# Shaping a nanobody against 7,8-dihydroneopterin aldolase

The starting design is a nanobody (VHH) that lies across a short helical stretch and the neighbouring loops and strands of its target, 7,8-dihydroneopterin aldolase from Alteromonadaceae. All structures and binding outcomes here come from computation, not measurement.

Target sequence: MTSPIAHSDRVLIRNLQLDVLIGVYDFERLAPQRVIFEVDLHTDCRPAGLSDNVVDAVNYAQVTDVITKISVASEYQLLEALAEDVATQVLAQFSTVSCIDITIHKPDIMPNDVKVAIAISRTRAAQY

Starting nanobody: QVQLQESGGGLEQAGDSLRLSCAASGLTFSTIVAGWFRQAPGKEREFVAYIFWSSGRTYYTNSVKGRFTISRDNAKNTVYLQMNSLKPEDTAVYYCARLVLGRTSKSFEDAGYWGQGTQVTVSS

Predicted starting complex, target first:
């Protein structure tokens, strides 16, 4: 018998700034605004660490390209909807990612330097 | 009681520059965004530029990028539009607008404060 050991290895994406059509205000439908992604990709980093071979790693450049393509093409009103779409597609396209944590900041919208963001976490659904 | 007043319009030749100003008075709530719009004869009013008041980040319609610059002066409660390399196609009445926190509608048309407009005419 064996006991599973949970791993907390992650690949981190920080400060991914994109201009995205987002929000419910009329002016927000007129031009993109800056959002900032912070993403944690939960994955076992040991295979890449042992092999020193990029094919065994989560390709964070490709993940970044996917997030960028989804976001720049999107016209969601809510940050939650954008985050859900990104989570769904990243988990579908990167099979070694078991969980994705996404924070999306909307840094410019609130007066008096108030900062707002949303954060979600999504785990790969079991296949049966 | 809120009043927005544009100034600085006029007649210019193509290639010249012009600076528009829009001062606000009577504003009791924080500005979310200020913008410039324009309306040529027989056309709908179109977006030109806006600026987030707190951060100063700016956005422009494609036809003015690289030529026009929106800015604001918080102490004077004034927004500016610097218009360089003017073209005859820039001929329009220019309106400033503000959206402030605490209004019930998120539409500029319904909840925004608007100036009276200033004419800009660019001859070839």
């Amino acid at each position: 018998m064996t006991s599973p050991i949970a791993h907390s290895d992650r690949v981190l994406i920080r400060n991914l700034q994109l201009d995205v059509l987002i929000g419910v205000y009329d002016f927000e439908r007129l031009a993109p605004q800056r959002v900032i992604f912070e993403v944690d990709l939960h994955t076992d980093c040991r295979p890449a660490g042992l092999s020193d071979n990029v094919v065994d790693a989560v390709n964070y450049a490709q993940v970044t390209d996917v997030i960028t393509k989804i976001s720049v093409a999107s016209e969601y009103q809510l940050l939650e909807a954008l985050a859900e779409d990104v989570a769904t597609q990243v988990l579908a396209q990167f099979s070694t990612v078991s969980c994705i944590d996404i924070t999306i900041h909307k840094p410019d919208i609130m007066p008096n330097d108030v900062k707002v963001a949303i954060a979600i976490s999504r785990t790969r659904a079991a296949q049966y | 009681q809120v009043q927005l007043q544009e100034s600085g319009g006029g007649l210019e030749q193509a290639g010249d520059s012009l600076r528009l100003s829009c001062a606000a008075s009577g504003l009791t709530f924080s500005t979310i965004v200020a913008g410039w719009f324009r309306q040529a004869p027989g056309k709908e009013r179109e977006f030109v530029a806006y600026i987030f008041w707190s951060s100063g980040r700016t956005y422009y319609t494609n036809s003015v990028k690289g030529r026009f610059t929106i800015s604001r002066d918080n102490a004077k409660n004034t927004v500016y539009l610097q218009m360089n390399s003017l073209k005859p196609e820039d001929t329009a009445v220019y309106y400033c607008a503000r959206l402030v926190l605490g209004r019930t509608s998120k539409s500029f048309e319904d909840a925004g404060y608007w100036g009276q407009g200033t004419q800009v005419t660019v001859s070839s």

Numbering runs sequentially along each chain, without an antibody scheme. Target residues are always labelled as such; all others belong to the nanobody.

Side chains from all three binding loops gather around target F27: I32 and V33 in CDR1, Y50 and F52 in CDR2, and L99 and F108 in CDR3. Framework residues F37 and F47 cover target L30. CDR2 also reaches target D19, R34 and the loop from D108 to D113, while CDR3 runs beside target V24, Y25 and D26.

Each trial modifies the best design so far and is compared with it.

## 1. What does Y50L+S54G do in CDR2?

Predicted binding is much weaker, and the pair is dropped. Y50 originally touches target F27 and A31, while S54 rests against target P111; each also hydrogen-bonds to target backbone. Neither leucine nor glycine has a hydroxyl for such bonds. The variant cannot be placed reliably, so its contacts are unknown.

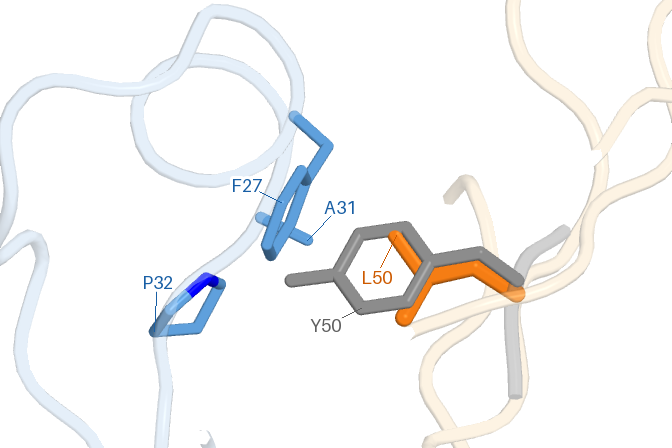
Y50L beside target F27, A31 and P32, with the old side chain gray, the new one orange and target residues blue. The close-ups each come from a single predicted structure, whose polar contacts are dashed; the text goes by what most predictions agree on, which may be fewer bonds.

## 2. How does V33I fare in CDR1?

The variant is predicted to bind more weakly, so V33 stays. Valine touches target F27, and isoleucine adds just one carbon. That might crowd the present arrangement, but the modelled complex is too uncertain to tell.

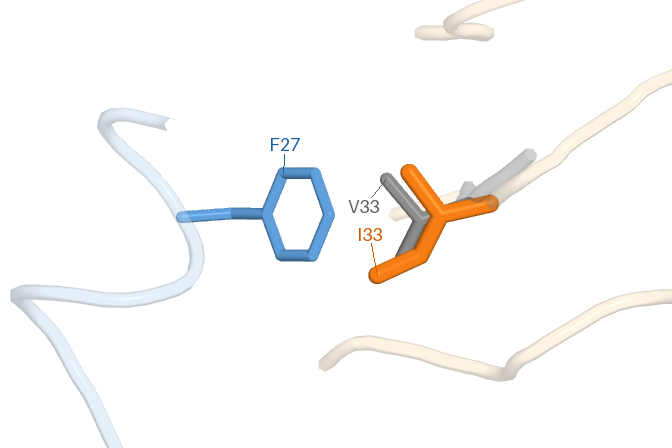
V33I beside target F27.

## 3. What follows from S55I?

Much weaker predicted binding follows, and serine is kept. In CDR2, S55 hydrogen-bonds to target D108. Isoleucine would put a bulky hydrocarbon beside that carboxylate with no hydrogen bond to offer. This is a plausible cause, although no dependable structure emerges.

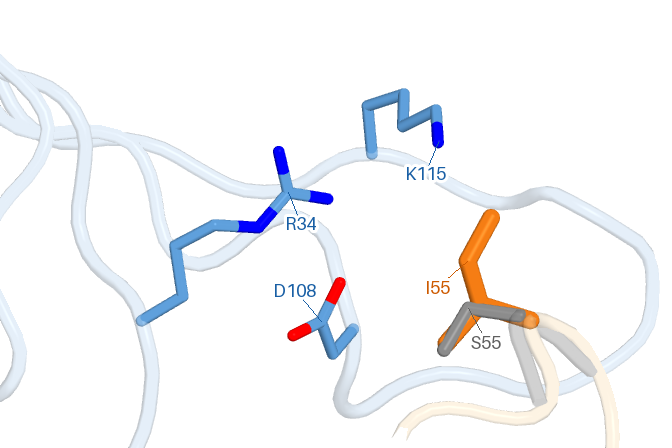
S55I with target R34, D108 and K115.

## 4. How does the nanobody respond to S54L+Y59V?

It is predicted to bind much more weakly, and neither substitution is retained. S54 hydrogen-bonds to the backbone of target D113. Y59, also in CDR2, lies along target A31 to Q33 and hydrogen-bonds to target D19 and the R34 backbone. Both replacements are nonpolar, but their placement is uncertain and their effects cannot be separated.

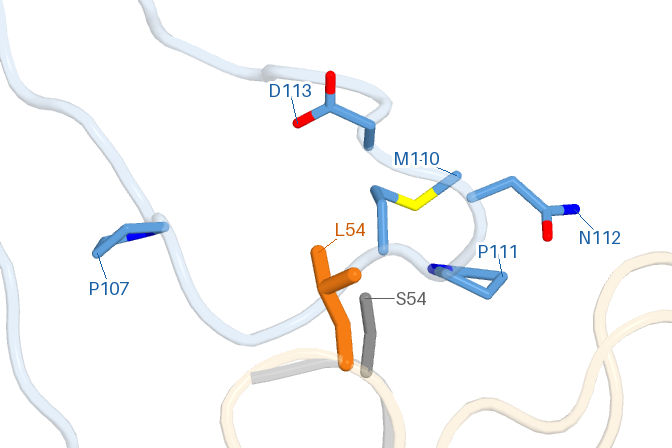
S54L near target M110, P111, N112 and D113.

## 5. What about S54R alone?

Predicted binding weakens, so S54 remains. Arginine might seem a match for target D113, but serine's bond is to that residue's backbone, right beside target P111. A small polar side chain probably fits this loop better, though the variant yields no trustworthy binding geometry.

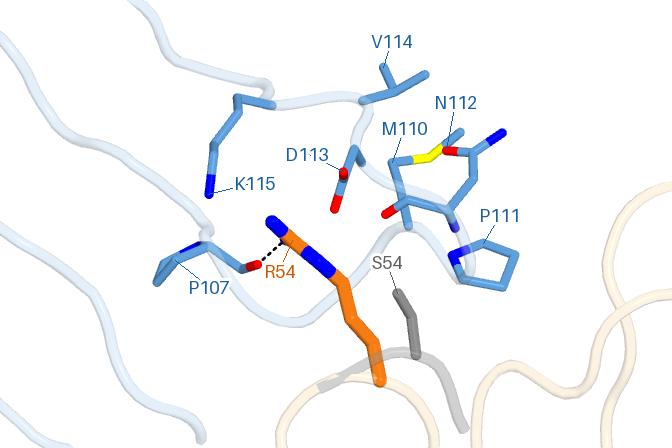
S54R near the target loop from M110 to K115.

## 6. Does K106N make a difference in CDR3?

Predicted binding is about the same, and the starting design stays. Like lysine, asparagine touches target V24 and Y25 and keeps a backbone-to-backbone hydrogen bond with target D26. That bond needs no particular side chain, and the positive charge appears dispensable.

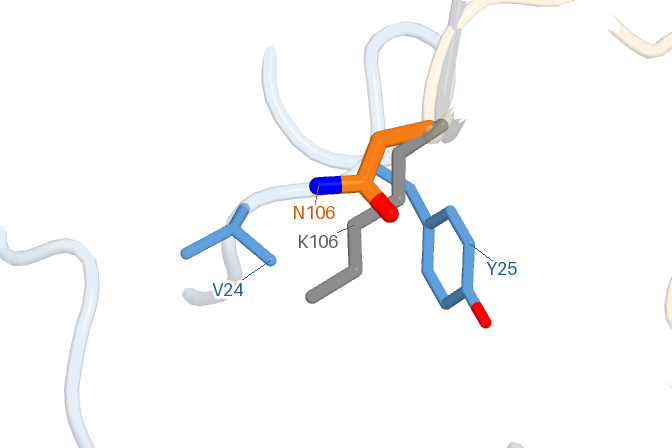
K106N beside target V24 and Y25.

## 7. What happens with S54K+R57K?

This pair is predicted to bind much more weakly and is discarded. R57 in CDR2 forms a salt bridge with target D19 and touches target D108 and the like-charged R34. Lysine keeps the charge but lacks arginine's flat, branched tip, while position 54 again loses its small serine. With no reliable model of the complex, either could be responsible.

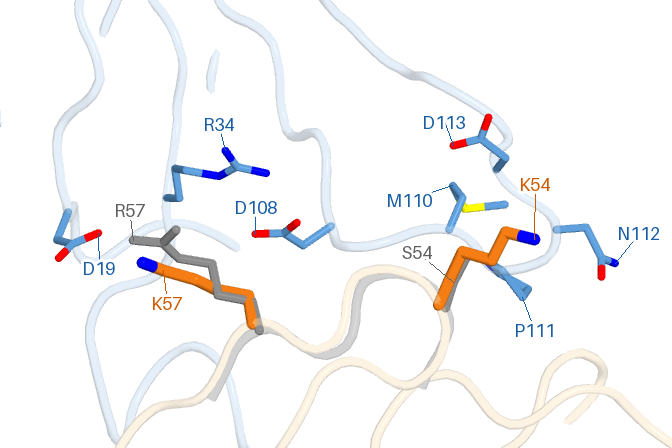
S54K+R57K with target D19, R34, D108 and P111 to D113.

## 8. What is the effect of F52Y+K106F?

The design is predicted to bind more tightly, and both substitutions carry forward. Y52 keeps phenylalanine's contacts with target F27, Q33, D108 and I109, adding a hydroxyl in partly polar surroundings. F106 keeps lysine's contacts, but its ring may better suit target V24 and Y25. The F108 backbone also gains a hydrogen bond to target D26. Neither substitution can be credited alone.

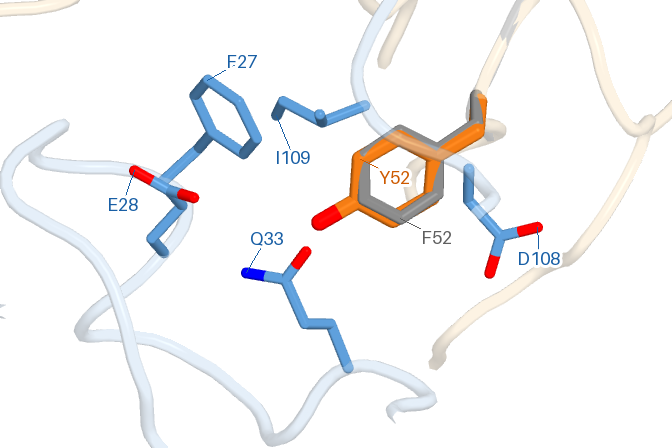
F52Y among target F27, Q33, D108 and I109.

## 9. Where does Y50V+Y59D lead?

It leads to much weaker predicted binding, so both tyrosines stay. Y50 at this stage touches target F27 and A31 and hydrogen-bonds to the target F27 backbone, which valine's side chain cannot do. Aspartate at 59 could bring negative charge near target D19. Both explanations are tentative, since the variant's position on the target is unresolved.

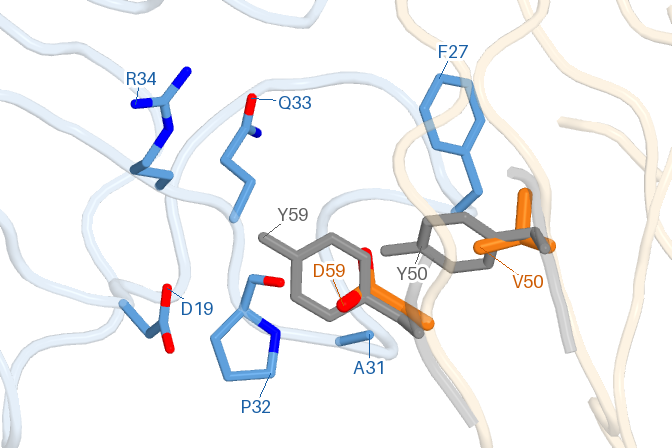
Y50V+Y59D with target D19, F27 and A31 to R34.

## 10. How does A34S+L101Y compare?

Predicted binding is weaker, and the pair is set aside. Position 34 in CDR1 makes no lasting target contact as either alanine or serine. In CDR3, Y101 retains leucine's contact with target P111 and adds target M110. These contacts do not explain the loss, and touching more of the target is no guarantee of improvement.

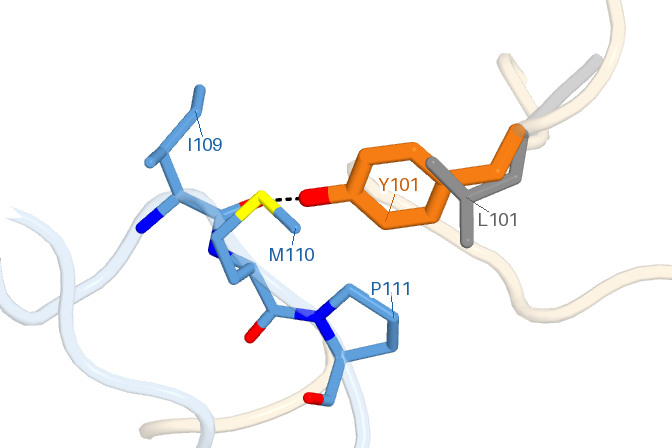
L101Y beside target I109, M110 and P111.

## 11. What does Y50M change?

The nanobody is predicted to bind more weakly, so Y50 is retained. Methionine still touches target F27 but loses the hydrogen bond to its backbone and the contact with target A31. Elsewhere, I32 leaves target I109, L99 leaves target Y25 and F108 loses its bond to target D26, despite new contacts from S107 and F108. Tyrosine's rigid ring may help hold the wider interface in position.

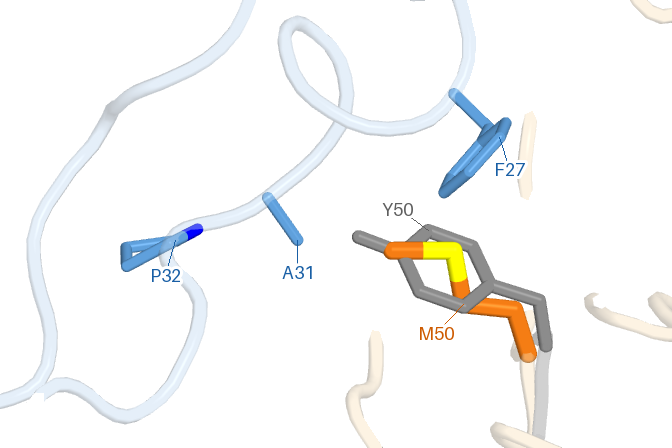
Y50M beside target F27, A31 and P32.

## 12. What comes of L99F in CDR3?

Predicted binding is stronger, and F99 joins the best design so far. Like leucine, it meets target Y25 and F27, but its broad ring probably fits these aromatic neighbours better. I32 gains contact with target F27, and F108 with target D26 and L30, while S107 loses its hydrogen bond to target D26.

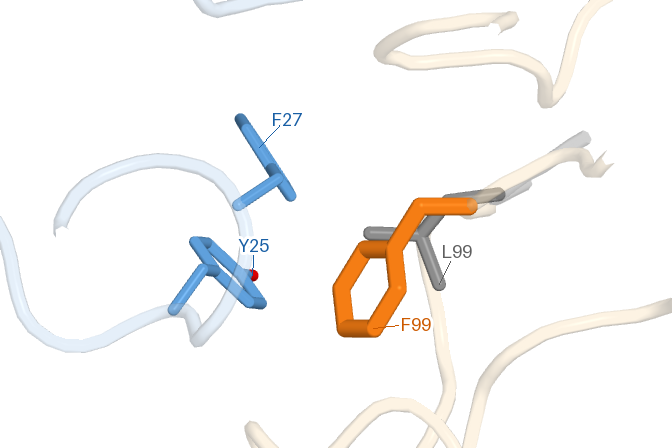
L99F beside target Y25 and F27.

## 13. How does Y59V+S107K perform?

The variant is predicted to bind more tightly, and both substitutions are kept. V59 gives up tyrosine's contacts along target A31 to R34 and only grazes A31. Y50 loses target A31 and Y52 loses target Q33, but R57 gains a salt bridge with target D108. K107 in CDR3, like serine, only brushes target D26, though opposite charges may help. The contacts leave the gain largely unexplained.

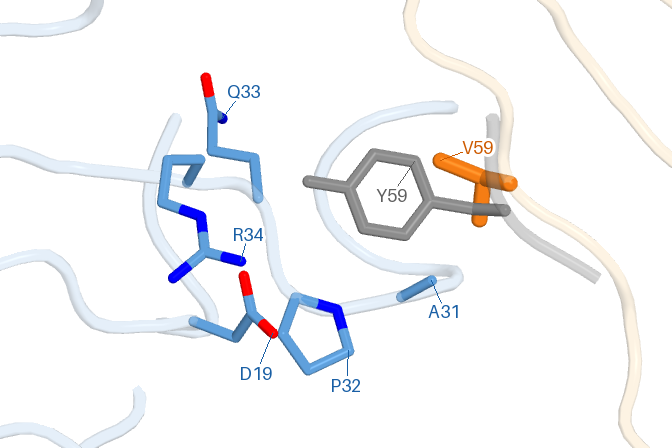
Y59V with target D19 and A31 to R34.

## 14. What does V33I+F108W bring?

Predicted binding strengthens, and the pair carries forward. I33 still touches target F27. W108 keeps the contacts with target D26 and F27 and the backbone hydrogen bond to D26, but leaves target L30. F99 picks up contact with target Y25, while polar links from S30, Y50 and R57 to target N112, F27 and D108, respectively, disappear.

The larger side chains may enclose target F27 more fully. Because V33I alone weakened predicted binding in trial 2, either tryptophan drives this gain or isoleucine's effect depends on its surroundings.

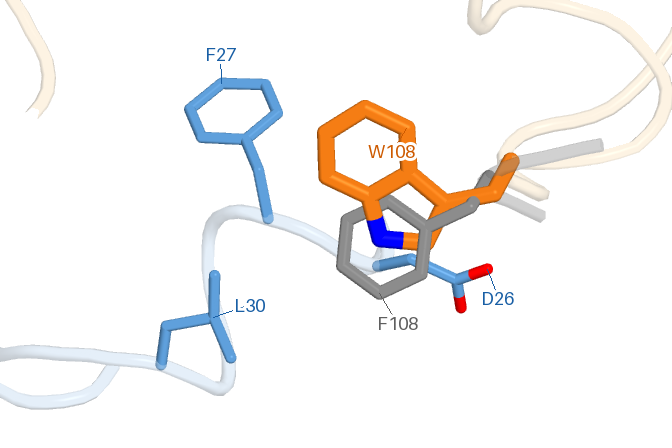
F108W beside target D26, F27 and L30.

## 15. What happens on reverting with F99L+K107S?

Predicted binding becomes much weaker, so F99 and K107 stay. Leucine keeps target F27 but loses target Y25. K107 by now forms a salt bridge with target D26, which serine cannot replace. F37 also loses target L30. Hydrogen bonds gained by S30, Y50 and S54 apparently do not make up for these losses.

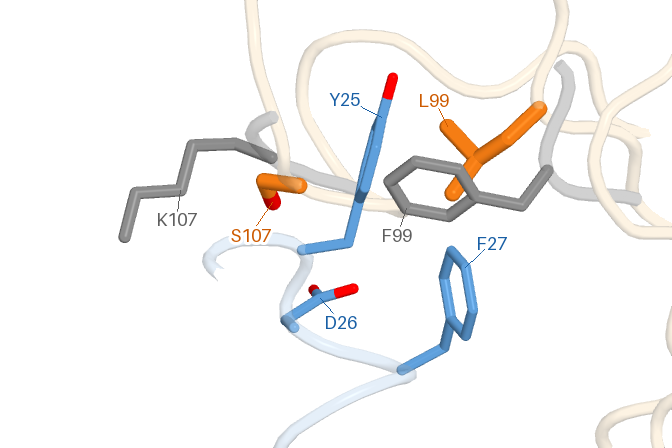
F99L+K107S with target Y25, D26 and F27.

## 16. How does Y50N+F106L affect the design?

It is predicted to bind much more weakly, and the pair is rejected. Y50 now lies against target F27 and L30, whereas the shorter, polar asparagine makes no persistent contact. L106 preserves phenylalanine's contacts, though I32 loses target Y25. The missing ring at 50 is the likelier cause, but this trial does not isolate it.

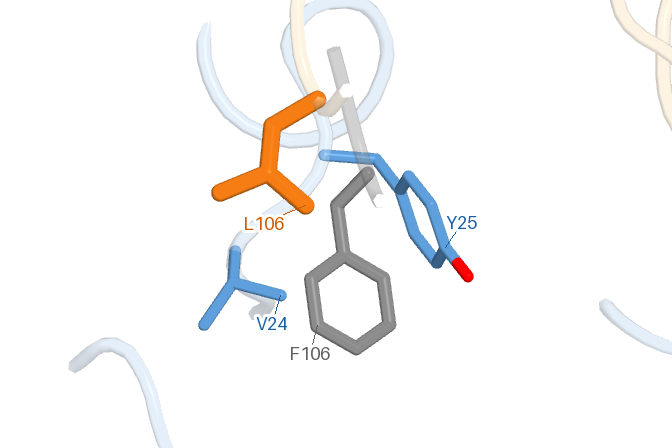
F106L beside target V24 and Y25.

## 17. What results from I33L+Y50R?

Predicted binding is much weaker, so neither substitution is adopted. L33 still touches target F27. R50 trades tyrosine's nonpolar contacts for hydrogen bonds to the backbone of target F27 and A31. Meanwhile, I32 loses target Y25 and F27, and Y52 also loses target F27. The new bonds seem a poor exchange for the cluster around that ring.

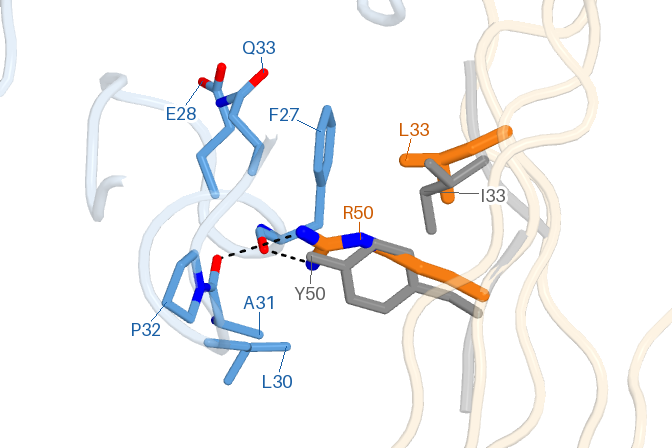
I33L+Y50R with target F27, L30, A31 and neighbouring residues.

## The resulting design and what the target wants

The best design overall comes from trial 14 and carries V33I+F52Y+Y59V+L99F+K106F+S107K+F108W. It is predicted to bind much more tightly than the start, with a confidently modelled interface.

Final nanobody: QVQLQESGGGLEQAGDSLRLSCAASGLTFSTIIAGWFRQAPGKEREFVAYIYWSSGRTVYTNSVKGRFTISRDNAKNTVYLQMNSLKPEDTAVYYCARFVLGRTSFKWEDAGYWGQGTQVTVSS

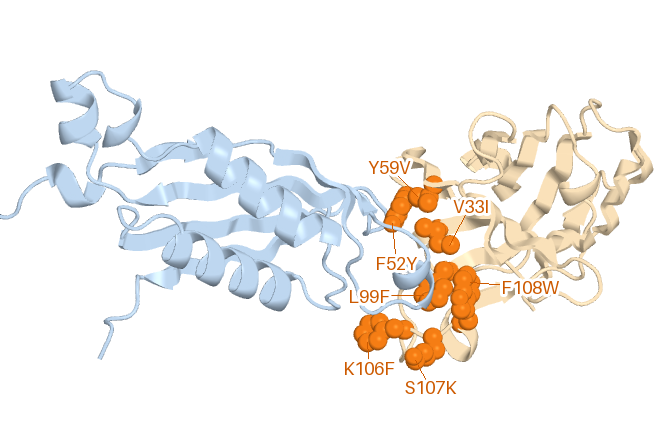
The whole final complex, with the target pale blue, the nanobody pale orange and side chains that differ from the start as orange spheres.

The predictions favor an aromatic and hydrophobic enclosure around target F27, built from I32, I33, Y50, Y52, F99 and W108, with F37 and F47 covering target L30. The clearest evidence, from single substitutions, supports tyrosine at 50 and phenylalanine at 99. Every variant lacking Y50 has weaker predicted binding.

Beside target V24 to D26, the predictions favor keeping the backbone hydrogen bonds from 106 and 108. Position 106 tolerates different side chains, and a positive residue at 107 complements target D26, although K107 is never tested alone.

Along the target loop from D108 to D113, small hydrogen-bonding serines are favored at 54 and 55, with L101 against target P111. R57 supplies a salt bridge to target D19, while position 59 can do without its ring.

The predictions argue against removing the ring at 50, putting bulky residues at 54 or 55, and sacrificing close contact with target Y25 and F27 for extra hydrogen bonds.